Interviewer: The target is a resolvase HTH domain-containing protein from Roseobacteraceae: MAHAKASADAPRKYRGKKPSFDRQTFNVVQSMLVKKAHTVSAIARETNLSRQAVLRIRDEPEAADAALKRWGM

The starting nanobody, numbered sequentially like the target, is: QVQLAESGGGLVQAGGSLRLSCAASGRTDSLYAMGWFRQAPGKERDFVAGITFFNGNRYYADSVKGRFTITRDNYKNTLYLQMDSLKPEDTAVYYCKGLLYGSPDDSESDVWGQGTLVTVSS

Backbone model:
């Protein structure tokens, strides 16, 4: 994939949509889910994410992790 | 649909060790994580340790880091908590918790075991 980098047209095609959150926020959400100190709504408020983003991190964590990796995040 | 059963609690002297087990049964494929919580008399139920299934990451409360180890046996659907260097402050009822994939709403879909008592004498 090295040859497809940096084109204005290519980066989104090869890497998919850029995540709306960074690696730190993903890790915080995972930690908060496991520690169960918070509801999904409370996690969303604490991390400044939509509830849908928190649910996606919970229910599709491999996809979220892979998207972060593709974007170097 | 998921049932959790803890075992392994008991009375132990300070400095001693115990291993807790939590057997999960039923629709265990609906779990994305499991963990241990504890409740001392007059206190809230506090997080002890947890594991997320997708990556195997392990999480610990600061008070137990270096002394407690969480592990999971996927074949038996069993979560373990190895507790070493036990202190009187570790005295509590220990609860196993299963974290379930939930609906899009804030539903309380998580499941708890009935708890196992750990008493650490000084």
């Amino acid at each position: 994939m090295a040859h497809a980098k940096a084109s204005a047209d290519a980066p989104r095609k090869y890497r998919g949509k850029k995540p709306s959150f960074d690696r730190q926020t993903f890790n915080v959400v995972q930690s908060m889910l496991v520690k169960k100190a918070h509801t999904v709504s409370a996690i969303a408020r604490e991390t400044n994410l939509s509830r849908q983003a928190v649910l996606r991190i919970r229910d599709e964590p491999e996809a979220a992790d892979a998207a972060l990796k593709r974007w170097g995040m | 649909q998921v049932q959790l059963a803890e075992s392994g609690g008991g009375l132990v002297q300070a400095g001693g060790s115990l291993r807790l087990s939590c057997a999960a049964s039923g629709r265990t494929d609906s779990l994305y994580a499991m963990g241990w919580f504890r409740q001392a008399p007059g206190k809230e139920r506090d997080f002890v340790a947890g594991i997320t299934f997708f990556n195997g990451n392990r999480y610990y409360a600061d008070s137990v880091k270096g002394r407690f180890t969480i592990t999971r046996d996927n074949y038996k659907n069993t979560l373990y908590l190895q507790m070493d260097s036990l202190k009187p402050e570790d005295t509590a009822v220990y609860y196993c918790k299963g974290l379930l994939y939930g609906s899009p709403d804030d539903s309380e879909s998580d499941v708890w075991g009935q708890g196992t008592l750990v008493t650490v004498s000084s």

Designer: Every structure and binding outcome here is computed, not measured.

Interviewer: What does P104->E + D110->E do in the binder's CDR3?

Designer: Predicted affinity holds level, so the starting design remains the baseline. Neither original residue has a steady contact. E104 gains a backbone hydrogen bond to target R51 and rests against L55, without evident benefit, while E110 stays unengaged.

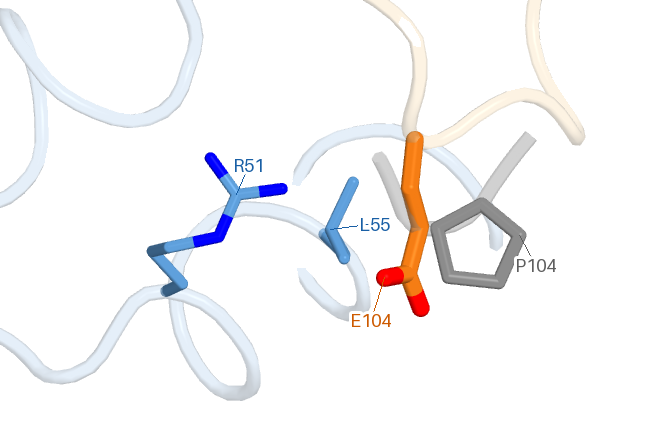
P104->E beside target R51 and L55, with the old side chain gray, the new one orange and target residues blue. The close-ups each come from a single predicted structure, whose polar contacts are dashed; the text counts only contacts that most of the models share.

Interviewer: And Y32->R + F54->I, in CDR1 and CDR2?

Designer: Computed binding goes down sharply. Y32 lies against target L33 and R58, whereas arginine only grazes E62. I54 keeps most of phenylalanine's neighbors but trades target P61 for D65. Both rings may supply surface that their replacements cannot.

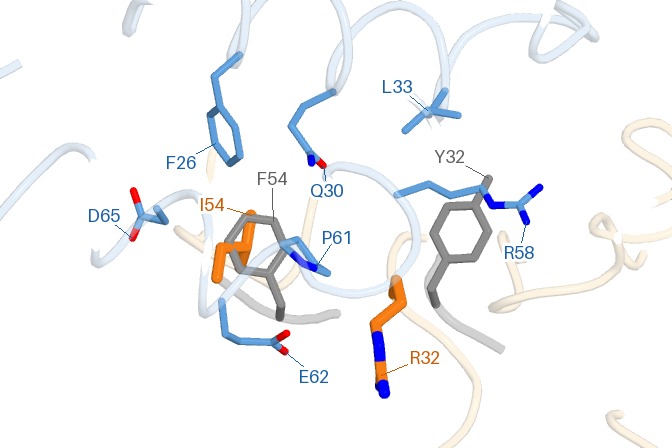
F54->I and Y32->R amid target F26, Q30, L33, R58, P61, E62 and D65.

Interviewer: How about Y32->F + D106->P?

Designer: It underperforms in silico. F32 retains target L33 and R58. In CDR3, proline touches target T39 but loses aspartate's hydrogen bond to the V40 backbone. That loss could matter, as could the missing tyrosine hydroxyl.

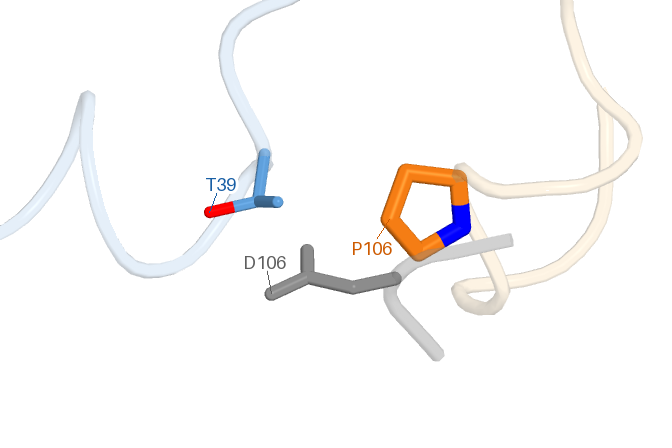
D106->P near target T39, with the old binder laid onto the new pose.

Interviewer: What about F54->M + D106->G?

Designer: Predicted affinity falls steeply, and the binder cannot be placed reliably. The pair removes both the ring against target F26, Q30, P61 and E62 and the side chain holding V40, so either loss may be responsible.

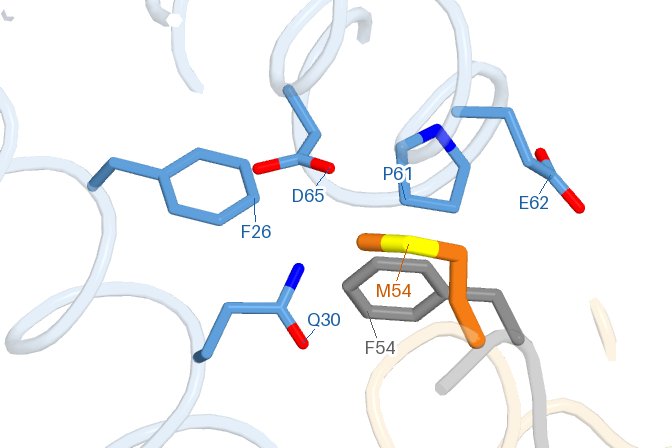
F54->M with target F26, Q30, P61, E62 and D65.

Interviewer: G102->Y + D110->Y, both in CDR3?

Designer: Computed binding is essentially unchanged. Glycine only brushes target R58 and D59, while Y102 settles against D59 and hydrogen bonds with it. Y110 finds no partner. The added contacts bring no net gain, and the baseline stays.

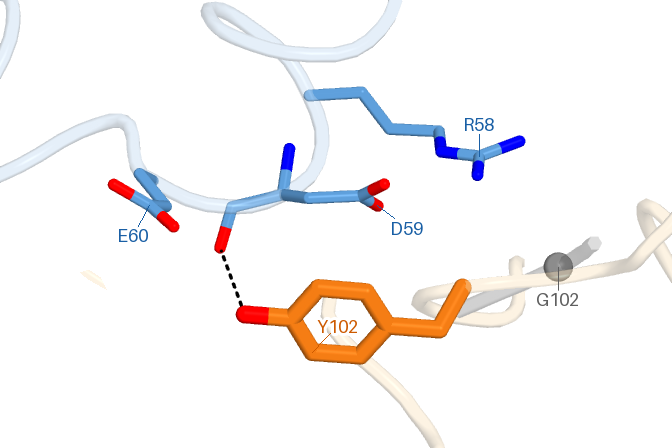
G102->Y beside target R58, D59 and E60.

Interviewer: What happens with G50->K + E108->K?

Designer: Predicted affinity decreases greatly, leaving no trustworthy pose. G50 in CDR2 skims target V34, and E108 in CDR3 has no steady contact. Lysine might crowd the first site, or added positive charge might repel nearby target lysines.

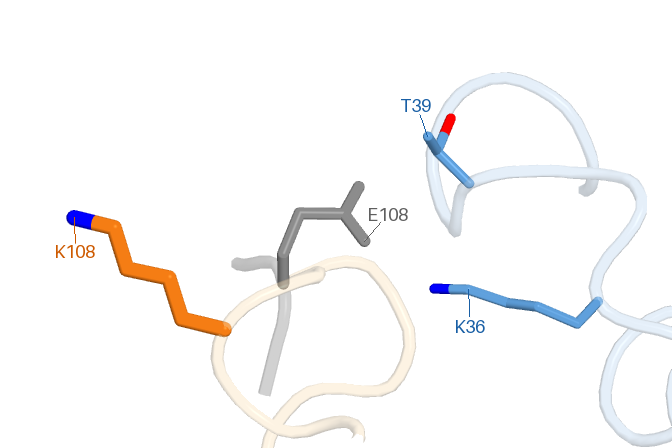
E108->K near target K36 and T39, with the variant laid onto the earlier design's pose.

Interviewer: And Y32->W + D110->E?

Designer: Computed binding goes down. Tryptophan keeps target L33 and R58 and adds V34, while E110 remains free. D110->E was part of a neutral pair earlier, so suspicion falls on the larger ring, though its contacts don't explain the drop.

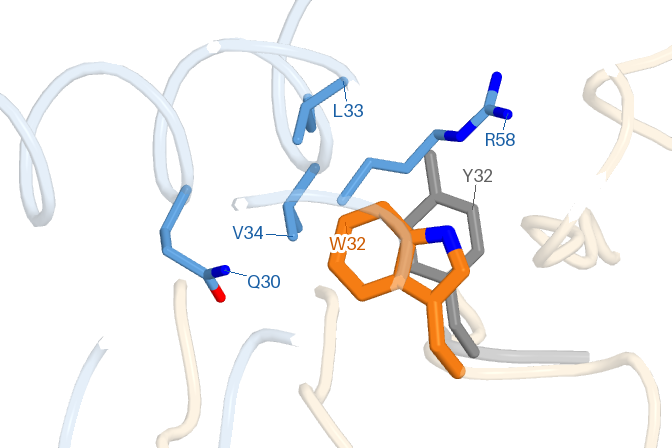
Y32->W among target Q30, L33, V34 and R58.

Interviewer: F54->K + D110->E?

Designer: This underperforms badly in silico, with no dependable pose. F54->K is the likelier cause. Lysine could in principle pair with target E62, but it lacks a flat, nonpolar face for F26 and P61.

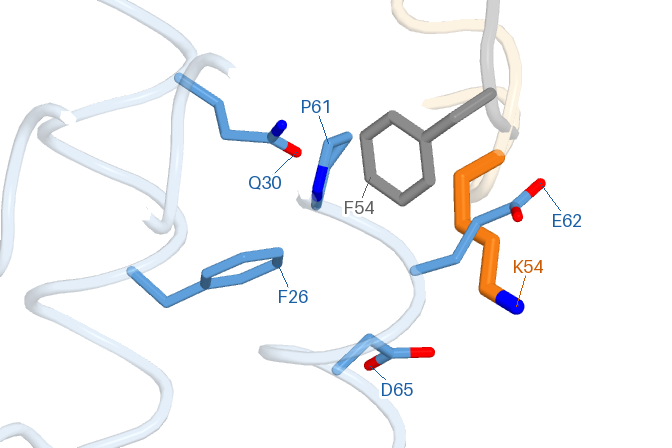
F54->K with target F26, Q30, P61, E62 and D65.

Interviewer: What does I51->E + D110->N give?

Designer: Predicted affinity hardly moves. Position 51 in CDR2 only grazes target V34 with either side chain, and 110 stays out of contact. Binder Y32 gains a hydrogen bond to target Q30, and both Y32 and Y101 reach P61, without displacing the baseline.

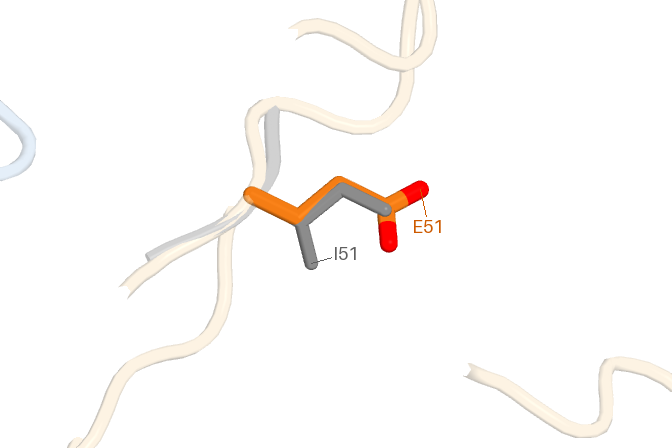
I51->E, with no target residue close enough to be drawn.

Interviewer: How does Y32->W + S103->I fare?

Designer: Predicted affinity falls. W32 touches target L33 and V34 but lets go of R58. In CDR3, I103 turns a faint contact with R58 into a backbone hydrogen bond, and binder D105 forms a salt bridge with target R51. Tryptophan again looks like a poor substitute.

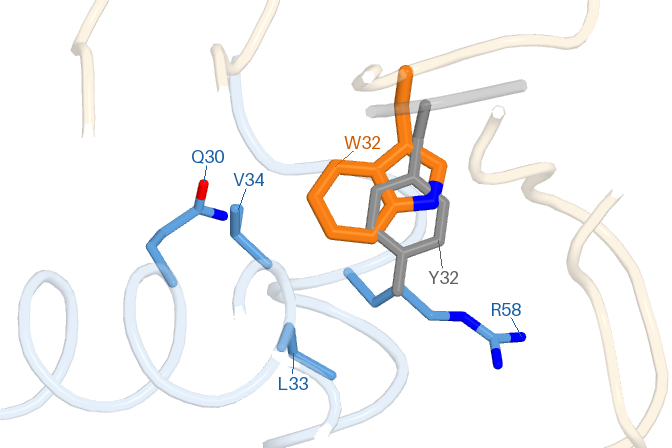
Y32->W beside target Q30, L33, V34 and R58.

Interviewer: And P104->L + D110->F?

Designer: It ties with the baseline in silico. L104 gains the same backbone hydrogen bond to target R51 that glutamate made, and F110 has no steady partner. Side-chain chemistry seems to matter little at these positions.

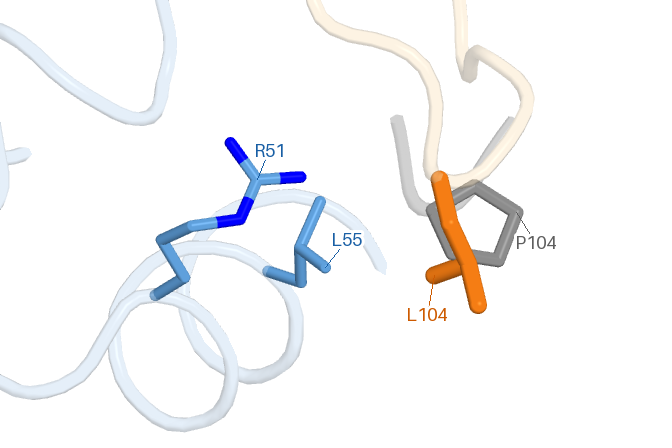
P104->L near target R51 and L55.

Interviewer: What about K97->D + E108->T, in CDR3?

Designer: Computed binding goes down, and the pose changes. K97 lightly touches target K36, whereas D97 makes a salt bridge with K13 and a hydrogen bond to Y14. The formerly free position 108 now grazes K13. These pairings belong to a different, apparently less favorable arrangement.

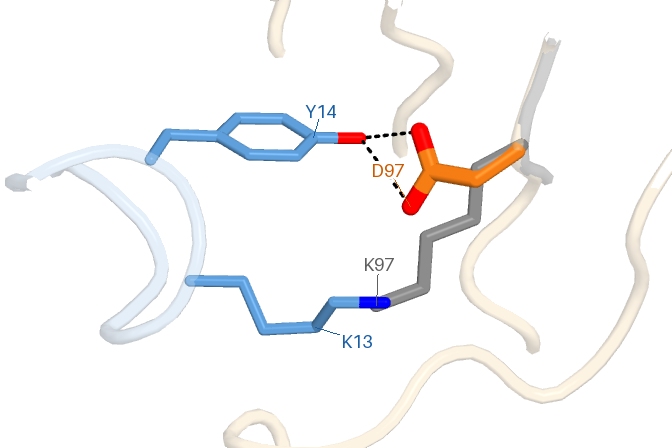
K97->D with target K13 and Y14, the old binder laid onto the new pose.

Interviewer: Y32->N + Y59->R?

Designer: Predicted affinity decreases sharply, and the placement becomes uncertain. Y32 covers target L33 and R58, and Y59 in CDR2 covers S31 and V34. A small amide and a charged chain probably suit those leucine and valine surfaces poorly.

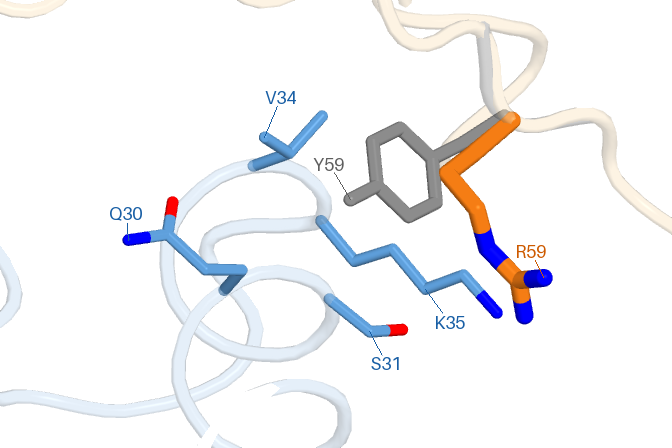
Y59->R near target Q30, S31, V34 and K35, with the variant laid onto the earlier design's pose.

Interviewer: What comes of K97->Y + D110->Q?

Designer: Computed binding stays about level. Y97 hydrogen bonds to the backbone of target V34, both new residues lean against K36, and Q110 hydrogen bonds to it. That is more contact than before, yet the starting design remains the baseline.

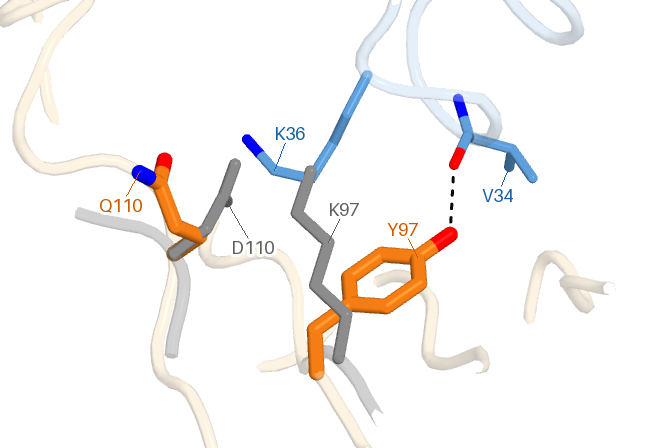
K97->Y and D110->Q beside target V34 and K36.

Interviewer: And G102->Y + S103->A?

Designer: Predicted affinity rises, making this the new baseline. Both original residues only skim the target. Y102 now lies against D59 with a backbone hydrogen bond, and the backbone of A103 bonds to R58. G102->Y was neutral alongside D110->Y, so alanine or the combination may help seat the loop.

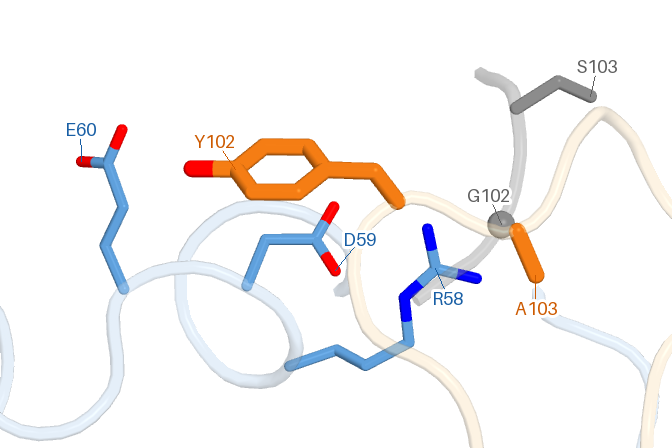
G102->Y and S103->A along target R58, D59 and E60.

Interviewer: What does F53->V + Y101->R do?

Designer: It outperforms the baseline in silico, and both changes carry forward. R101 keeps tyrosine's contact with target D59 and adds a salt bridge to E62, plausibly suiting this acidic stretch. Position 53 in CDR2 stays out of contact. Binder T52 and Y59 engage target Q30 as F54 leaves it, and Y32 reaches P61.

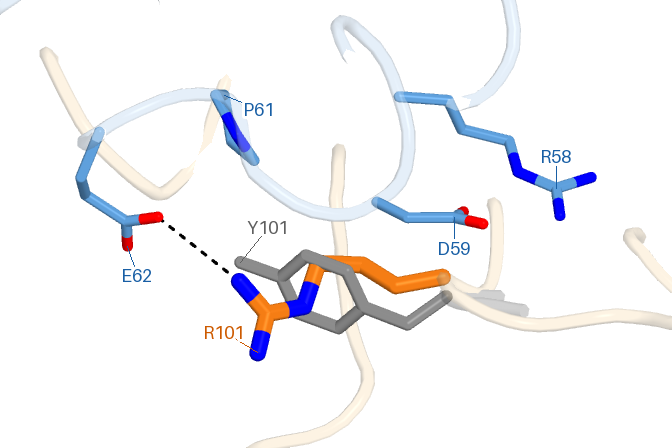
Y101->R with target R58, D59, P61 and E62.

Interviewer: How about T52->V + D105->T?

Designer: Predicted affinity increases, and this becomes the baseline. In CDR2, valine rests against target Q30 as threonine did, with a methyl replacing the hydroxyl. Position 105 has no steady contact either way. Binder N55 gains a hydrogen bond to Q30 and F37 meets target K35, while D110 leaves K36. Subtle repositioning may explain the gain.

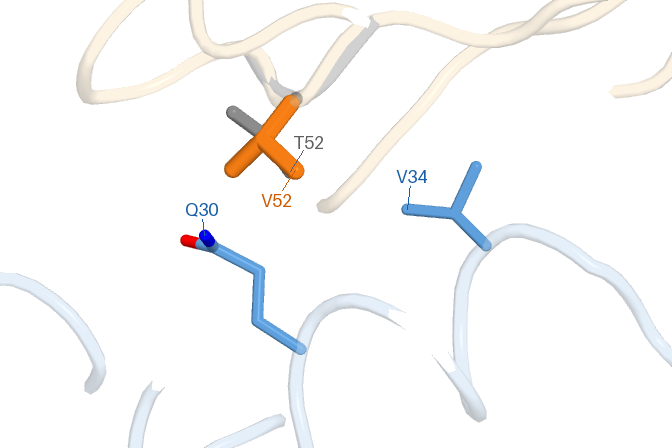
T52->V near target Q30 and V34.

Interviewer: And A33->W + Y102->Q?

Designer: Computed binding goes down a long way. In CDR1, W33 presses against target V34, which alanine only brushed. Q102 keeps a backbone hydrogen bond to D59 but loses tyrosine's packing there and its hold on E60. Binder V52 and N55 lose target Q30, and F54 loses F26, perhaps because tryptophan pushes CDR2 away.

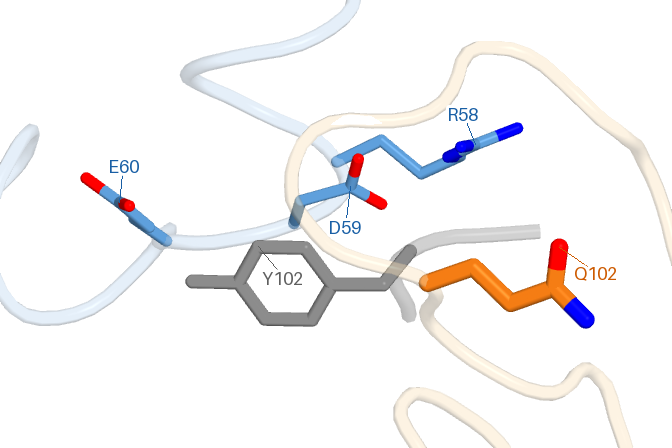
Y102->Q beside target R58, D59 and E60.

Interviewer: What about R101->Y + T105->D?

Designer: Predicted affinity falls heavily. Both positions revert to their starting residues. Y101 touches target D59 and P61 but lacks the hydrogen bond that arginine makes to the D59 backbone in this baseline. D105 has no steady partner. Binder F54 loses target F26 and Y102 loses its packing against E60, although N57 bonds to Q30. Swapping a positive charge for a negative one may disfavor this acidic region.

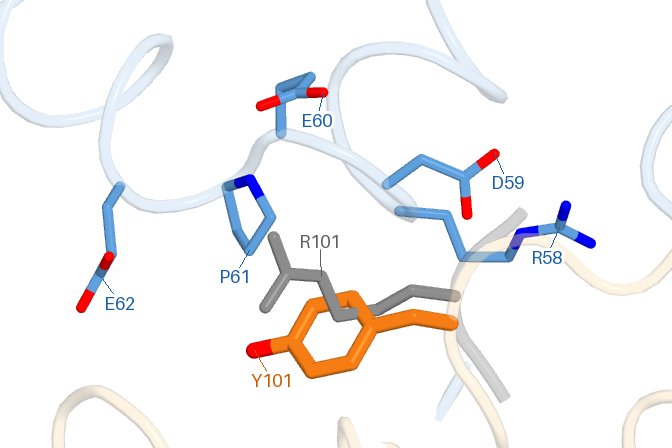
R101->Y among target R58, D59, E60, P61 and E62.

Interviewer: Which design is best overall?

Designer: The one carrying T52->V + F53->V + Y101->R + G102->Y + S103->A + D105->T. It far outperforms the start in silico and has a confidently predicted interface: QVQLAESGGGLVQAGGSLRLSCAASGRTDSLYAMGWFRQAPGKERDFVAGIVVFNGNRYYADSVKGRFTITRDNYKNTLYLQMDSLKPEDTAVYYCKGLLRYAPTDSESDVWGQGTLVTVSS

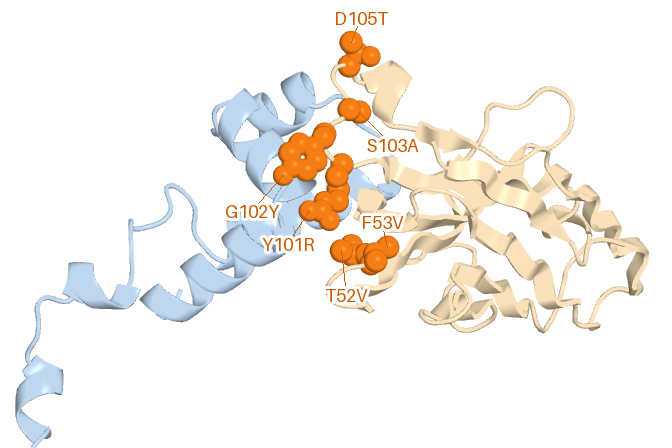
The whole final complex, with the target pale blue, the binder pale orange and side chains that differ from the start as orange spheres.

Interviewer: What does this target want from a binder?

Designer: The predictions favor aromatic cover for its helices: binder Y32 against target L33, R58 and P61, F54 against F26 and P61, and Y59 and framework F47 around V34 and K35, with F37 also meeting K35. Target Q30 takes packing from V52 and hydrogen bonds from N55 and Y59.

In CDR3, they favor arginine at 101 and tyrosine at 102 against target D59 and E60, a small residue at 103 whose backbone reaches R58, and aspartate at 106 for the V40 backbone. The best design also has uncharged threonine at 105, while 104 and 110 appear tolerant.

They argue against replacing Y32 or F54, even with other hydrophobic residues, and caution against bulk at 33 or 50 and aspartate at 97. Since changes came in pairs, these single-position preferences are inferences, and extra contacts alone often leave predicted affinity unchanged.